# Fitting a minibinder to a DinB-like protein

A histidine sits on a helix in the middle of this site, with a methionine one turn away and another histidine next door. The target is a DinB-like domain-containing protein from Paenibacillus, and the binder is a three-helix miniprotein of 64 residues.

Target sequence: MRETFLFDLVERVRTQFLKAAESCPADQRREVPQGFNNHLHWQLGHIVTVGEGILFRLSGEPSALPESYGALFSNGTRPSEWTQEPPSWETLVAQLNEQTARMRTVLAGRMDAPARENFLSMQTVDELLTGVIMHESHHAGTVKAMLRVLPIESK

Starting design: MTEAEKIFLRAIRTGIMSREDLIELVRNFAKEDGQPPFDEPYFEDYPETMEEVFKELKKYLNAN

Predicted complex (target, then binder):
Amino acid sequence: MRETFLFDLVERVRTQFLKAAESCPADQRREVPQGFNNHLHWQLGHIVTVGEGILFRLSGEPSALPESYGALFSNGTRPSEWTQEPPSWETLVAQLNEQTARMRTVLAGRMDAPARENFLSMQTVDELLTGVIMHESHHAGTVKAMLRVLPIESK
Amino acid sequence: MTEAEKIFLRAIRTGIMSREDLIELVRNFAKEDGQPPFDEPYFEDYPETMEEVFKELKKYLNAN
Repeated sequence: MRETFLFDLVERVRTQFLKAAESCPADQRREVPQGFNNHLHWQLGHIVTVGEGILFRLSGEPSALPESYGALFSNGTRPSEWTQEPPSWETLVAQLNEQTARMRTVLAGRMDAPARENFLSMQTVDELLTGVIMHESHHAGTVKAMLRVLPIESK
Repeated sequence: MTEAEKIFLRAIRTGIMSREDLIELVRNFAKEDGQPPFDEPYFEDYPETMEEVFKELKKYLNAN
């Protein structure tokens, strides 16, 4: 089944992103690397927040995430402007893993279904998934770039 | 239609993305995220990561 391949790729990219981010020591996850406007903790929140929008809201499904995530993690937000504490790293990891499992259940058989709003002018659920795949691969690369800049050592 | 949208749609519909397209896509995504564009030294990890993922996505696109 072709949708199984696409679901597997979403999960693989999410796993690669998480593996890269989790290699960062806990005391560096909220450090804003030189030349960036956010940090790894924000990156996790951003991926789960955008993923919820692309996978579910644009497919006509309800969100399972708190509404506060928009103010914390949407495009253009940054940790220096936060007015409330973010959810924990552990909470975000759990949500990231739950999100891809829920994708398989909710979106099964819907690859040709129309998107409710165009993300990058995408028209169908399977095009939305390709958008998720490429967007998250970009952020996996961003995390790797952040790790090269952070003063990660035997601290 | 933004430049990132043009590049991405062309790639998923043709199965072709050059390295120049990848670099331009990364720059536009960083801009949309509200971050400054990365300097050239940071592109080593971006294009490679996205290029590998696109190769896998291309298998879906080509297996029509």

That central histidine is the target's H138, and every substitution is made in the binder. Nothing here is tested at the bench: structures and changes in binding alike are computed.

## 1. Position 32

E32, in helix 2, has no steady contact with the target. Can E to K at position 32 matter?

Predicted affinity rises, and the lysine is kept. It finds no steady partner either, so its contacts do not explain the gain.

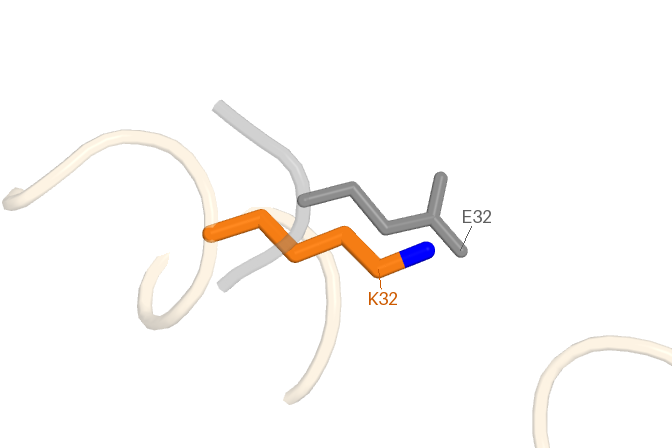
E to K at position 32, with the old side chain gray, the new one orange and no target residue, otherwise blue, near enough to draw. In every panel, a dashed line is a polar contact in that particular model; some don't hold up in repeat predictions, and the text doesn't count them.

## 2. Position 42

The loop residue Y42 rests against the target's V149. What follows from Y to A at position 42?

Predicted affinity falls sharply, and tyrosine stays. The mutant cannot be placed reliably on the target, suggesting that the ring supports the interface or the loop's shape.

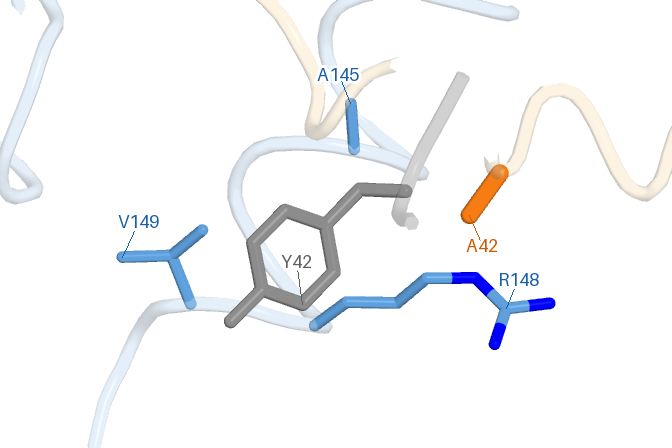
Y to A at position 42, overlaid on the earlier pose near target A145, R148 and V149.

## 3. Positions 9 and 29

L9 in helix 1 touches target S121, while F29 in helix 2 lies against H138. How do L to R at position 9 and F to W at position 29 fare together?

The pair raises predicted affinity and is carried forward. R9 still touches S121, and W29 spreads across target L120, M134, H135 and H138. The larger ring plausibly buries more surface, though either substitution could be responsible.

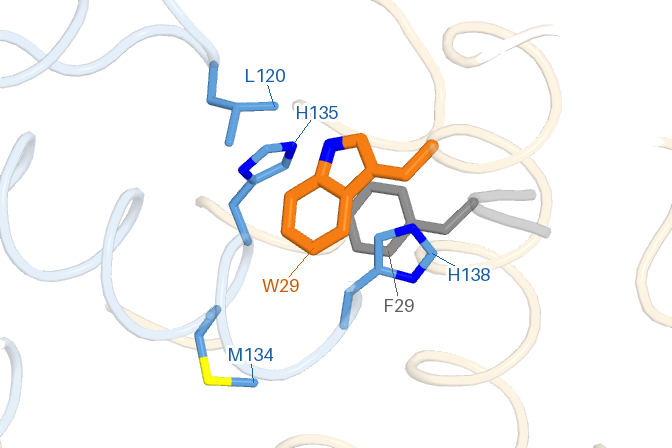
F to W at position 29, with target L120, M134, H135 and H138.

## 4. Position 8

F8, in helix 1, meets target L120, M122, T130, G131 and M134. What does F to M at position 8 do?

Predicted affinity rises, making this the best design so far. M8 retains L120, M122 and M134, while the binder's I12 gains target M122 and E127, and its L57 gains I133. A flexible side chain may let its neighbors settle closer.

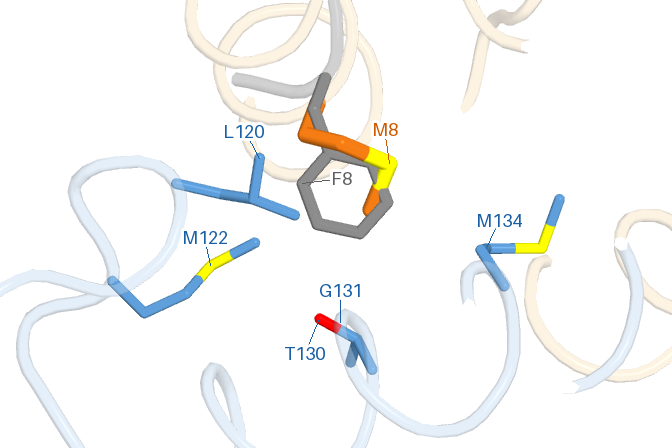
F to M at position 8, with target L120, M122, T130, G131 and M134.

## 5. Positions 32 and 34

K32 grazes target N75 and G76, and the backbone of loop residue G34 hydrogen-bonds to target N37. What about K to P at position 32 with G to W at position 34?

A steep fall in predicted affinity rules the pair out. No dependable binding arrangement emerges. Proline could disrupt the helix, or the turn may need glycine's freedom.

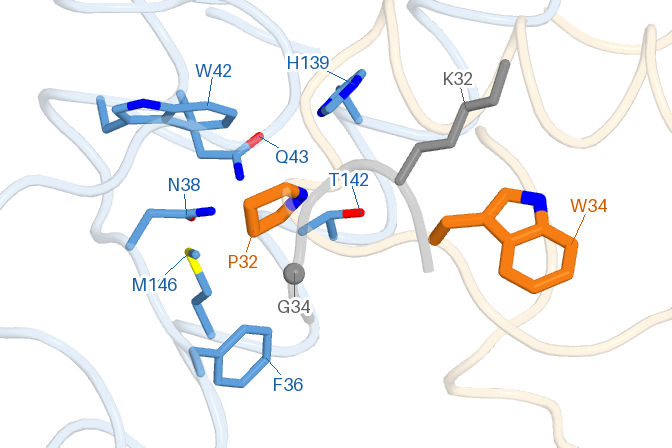
K to P at position 32 and G to W at position 34, overlaid on the earlier pose near target F36, N38, W42 and H139.

## 6. Positions 8 and 12

In helix 1, M8 contacts target L120, M122 and M134, and I12 contacts M122 and E127. How does the site take M to W at position 8 plus I to Y at position 12?

Predicted affinity falls a long way, so both are discarded. The mutant's placement is uncertain, perhaps because two large rings crowd the space around M122.

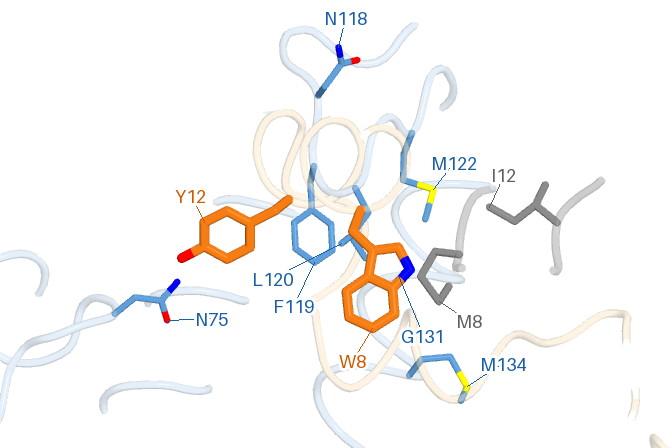
M to W at position 8 and I to Y at position 12, overlaid on the earlier pose near target L120, M122 and M134.

## 7. Positions 9 and 61

R9 now hydrogen-bonds to the target's S121 backbone and forms a salt bridge with E127; L61 in helix 3 brushes target T130. What comes of R to A at position 9 and L to E at position 61?

The pair is dropped after a large fall in predicted affinity. No convincing complex forms. Alanine cannot make arginine's polar links, but a new charge near T130 could also be costly.

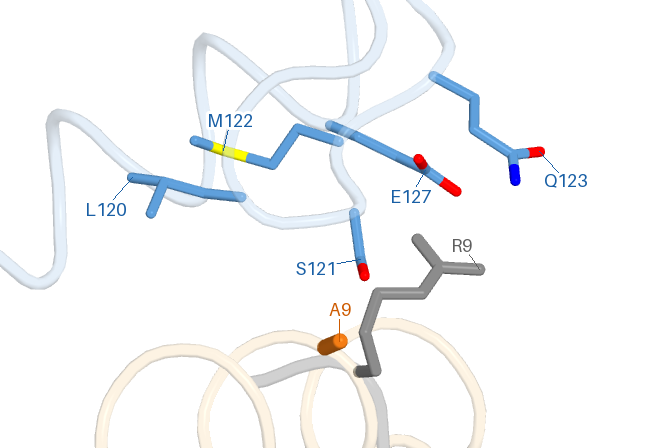
R to A at position 9, with target S121, M122 and E127.

## 8. Position 60

Y60, in helix 3, lies against target R2, F5 and L6 and hydrogen-bonds to D126. Where does Y to R at position 60 lead?

Predicted affinity falls heavily, and tyrosine remains. The mutant has no trustworthy position on the target. Losing the ring while bringing a positive charge toward R2 is a possible cause.

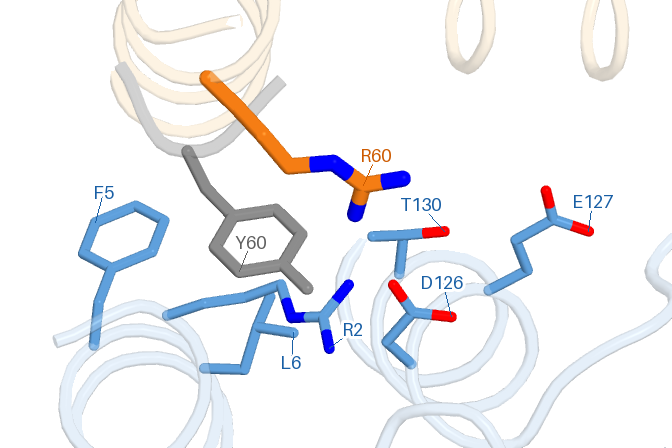
Y to R at position 60, with target R2, F5, L6 and D126.

## 9. Positions 36 and 63

The binder's loop residue P36 sits against target G35 and F36, and the backbone of A63, ending helix 3, hydrogen-bonds to target R2. What happens with P to F at position 36 and A to L at position 63?

Here predicted affinity falls far, and neither is kept. How the mutant would dock is unclear. Proline may hold the loop in shape, though the leucine could share the blame.

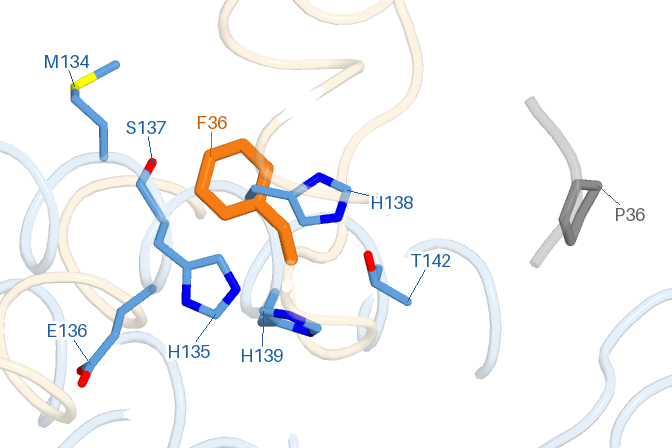
P to F at position 36, overlaid on the earlier pose near target H135, H138, H139 and T142.

## 10. Positions 26 and 64

V26 in helix 2 only skims target H138, and the terminal N64 hydrogen-bonds to target R2. What is the effect of V to A at position 26 with N to Q at position 64?

A rise in predicted affinity carries both forward. A26 and Q64 touch those same partners lightly. The binder's Y60 gains a hydrogen bond to R2 as A63 loses one, an exchange that does not clearly explain the improvement.

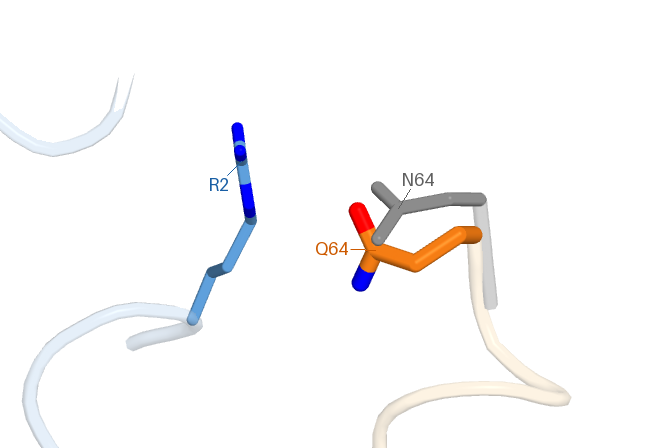
N to Q at position 64, with target R2.

## 11. Position 60

Y60 now hydrogen-bonds to both target R2 and D126, and still covers F5 and L6. How does Y to E at position 60 compare?

Predicted affinity falls sharply, so tyrosine stays. E60 forms a salt bridge with R2 and touches M1 and F5, but gives up L6 and D126. Farther off, the binder's Q35 trades hydrogen bonds to target N37 and N38 for one to T142, which binder Y46 loses. The cost may lie partly in these distant shifts.

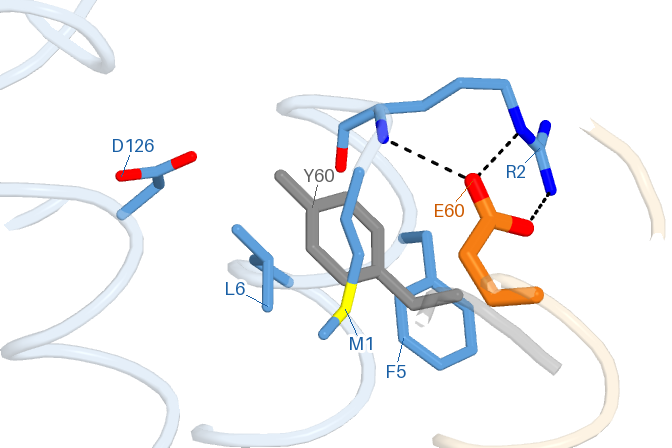
Y to E at position 60, with target M1, R2, F5, L6 and D126.

## 12. Positions 45 and 54

In helix 3, D45 forms a salt bridge with target R148, and F54 rests on target M134. What do D to M at position 45 and F to L at position 54 bring?

They bring a large fall in predicted affinity and are set aside. M45 touches target K144 and R148 without pairing charges, and L54 hardly reaches M134. Either loss could matter.

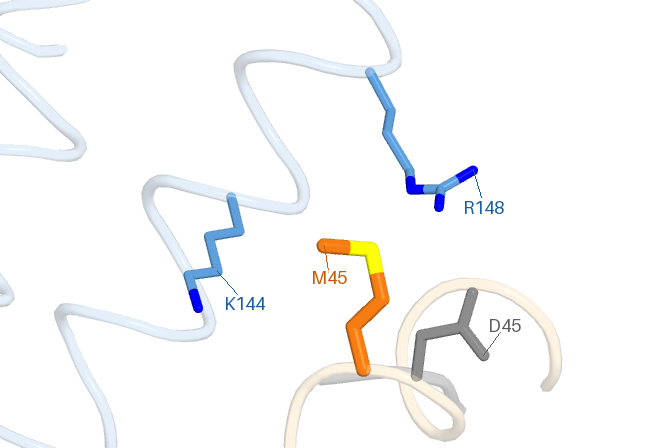
D to M at position 45, with target K144 and R148.

## 13. Position 56

E56, in helix 3, touches target L9 and forms a salt bridge with target R12. Does E to I at position 56 change anything?

Predicted affinity holds about level, and glutamate is retained. I56 keeps only the L9 contact, so the salt bridge seems dispensable, or nonpolar packing makes up for it.

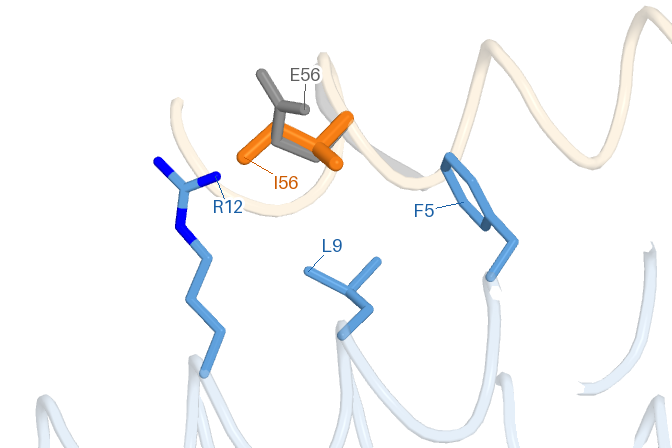
E to I at position 56, with target F5, L9 and R12.

## 14. Positions 22, 32 and 53

In helix 2, L22 grazes target M134, while K32 touches N75 and shares a backbone hydrogen bond with G76. V53 in helix 3 meets target V13 and S137. What results from L to M at position 22, K to E at position 32 and V to A at position 53?

Predicted affinity rises, and all three enter the best design so far. M22 has no steady contact, E32 adds a hydrogen bond to N75, and A53 touches the target only lightly. The binder's M17 gains target M134, and its T49 hydrogen-bonds to the backbone of target S137 and G141. Alanine may let helix 3 sit closer, but no substitution can be credited alone.

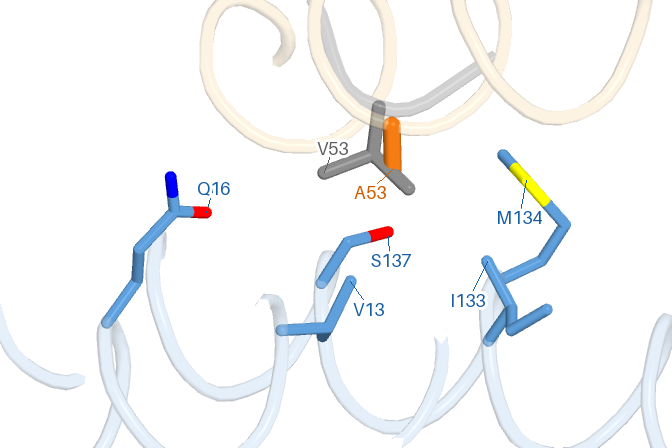
V to A at position 53, with target V13, I133 and S137.

## 15. Position 12

I12 lies against target M122 and E127. What does I to V at position 12 do?

Predicted affinity barely moves, and isoleucine stays. Valine reaches both partners, so the extra carbon apparently adds little.

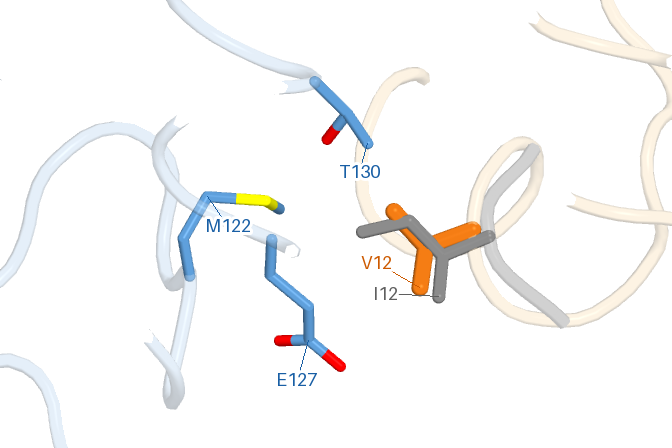
I to V at position 12, with target M122, E127 and T130.

## 16. Position 60

Y60 touches target R2, F5 and L6 and hydrogen-bonds to D126. How does Y to E at position 60 fare in the present design?

This time predicted affinity is roughly unchanged, and tyrosine is kept. E60 makes the same contacts as in mutant 11, but the distant hydrogen bonds lost there are not lost here. Its cost seems to depend on the rest of the binder.

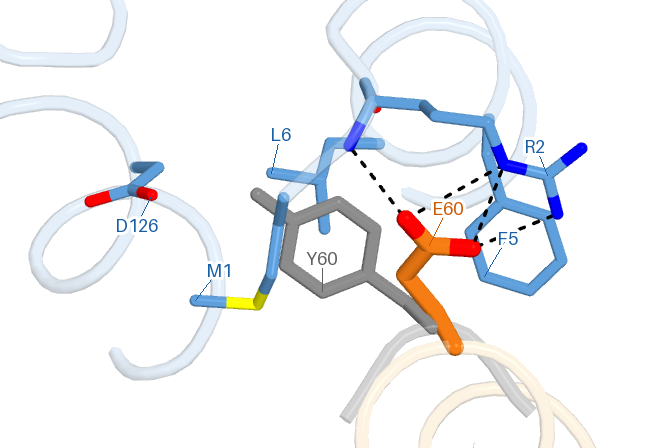
Y to E at position 60, with target M1, R2, F5, L6 and D126.

## 17. Position 32

E32 hydrogen-bonds to target N75 and, backbone to backbone, to G76. What follows from E to T at position 32?

Predicted affinity stays much the same, and glutamate remains. T32 keeps only the backbone bond, suggesting that the link to N75 contributes little.

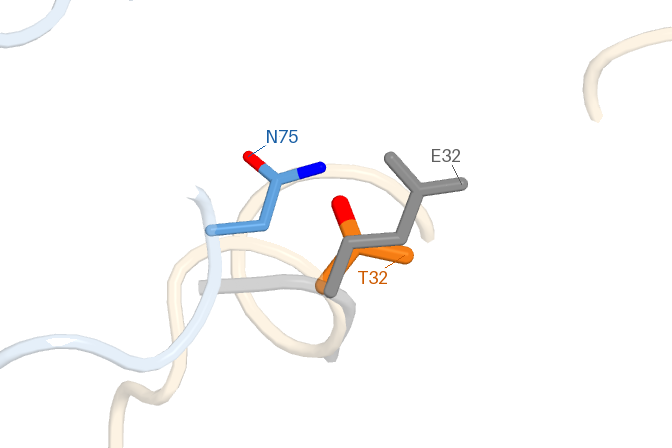
E to T at position 32, with target N75.

## What the target wants

Mutant 14 is the best overall, with a confidently modelled interface and predicted affinity far above the start.

Final design: MTEAEKIMRRAIRTGIMSREDMIELARNWAKEDGQPPFDEPYFEDYPETMEEAFKELKKYLNAQ

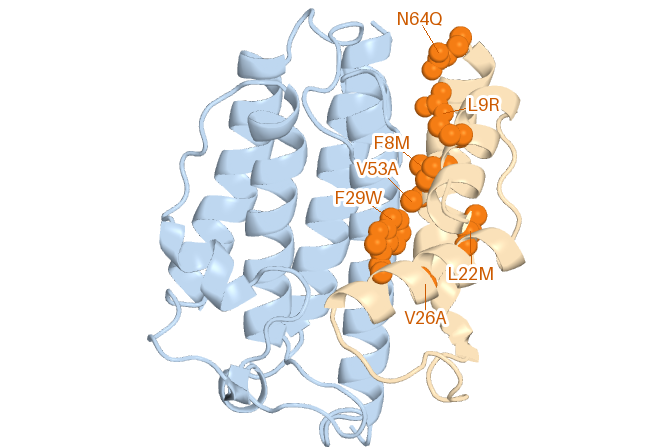
The final complex, with the target pale blue, the binder pale orange and side chains that differ from the start as orange spheres.

The predictions favor nonpolar cover around the target's M134 and H138, supplied by binder M8, W29, M50, F54 and L57, with Y46 hydrogen-bonding to target H138 and T142. Near target M122, they prefer methionine at binder position 8 and accept isoleucine or valine at 12.

Around this center, the favored design pairs binder R9 with target E127 and binder D45 with target R148, although both were only removed alongside another substitution. Tyrosine is favored at 42 and is the safest choice at 60, where glutamate is tolerated in only one of two settings. Positions 32 and 56 allow some variety.

The predictions argue against alanine at 42, arginine at 60 and large rings at 8 and 12 together. On the evidence of paired substitutions, they also favor avoiding proline at 32 and leaving the binder's G34 and P36 in place.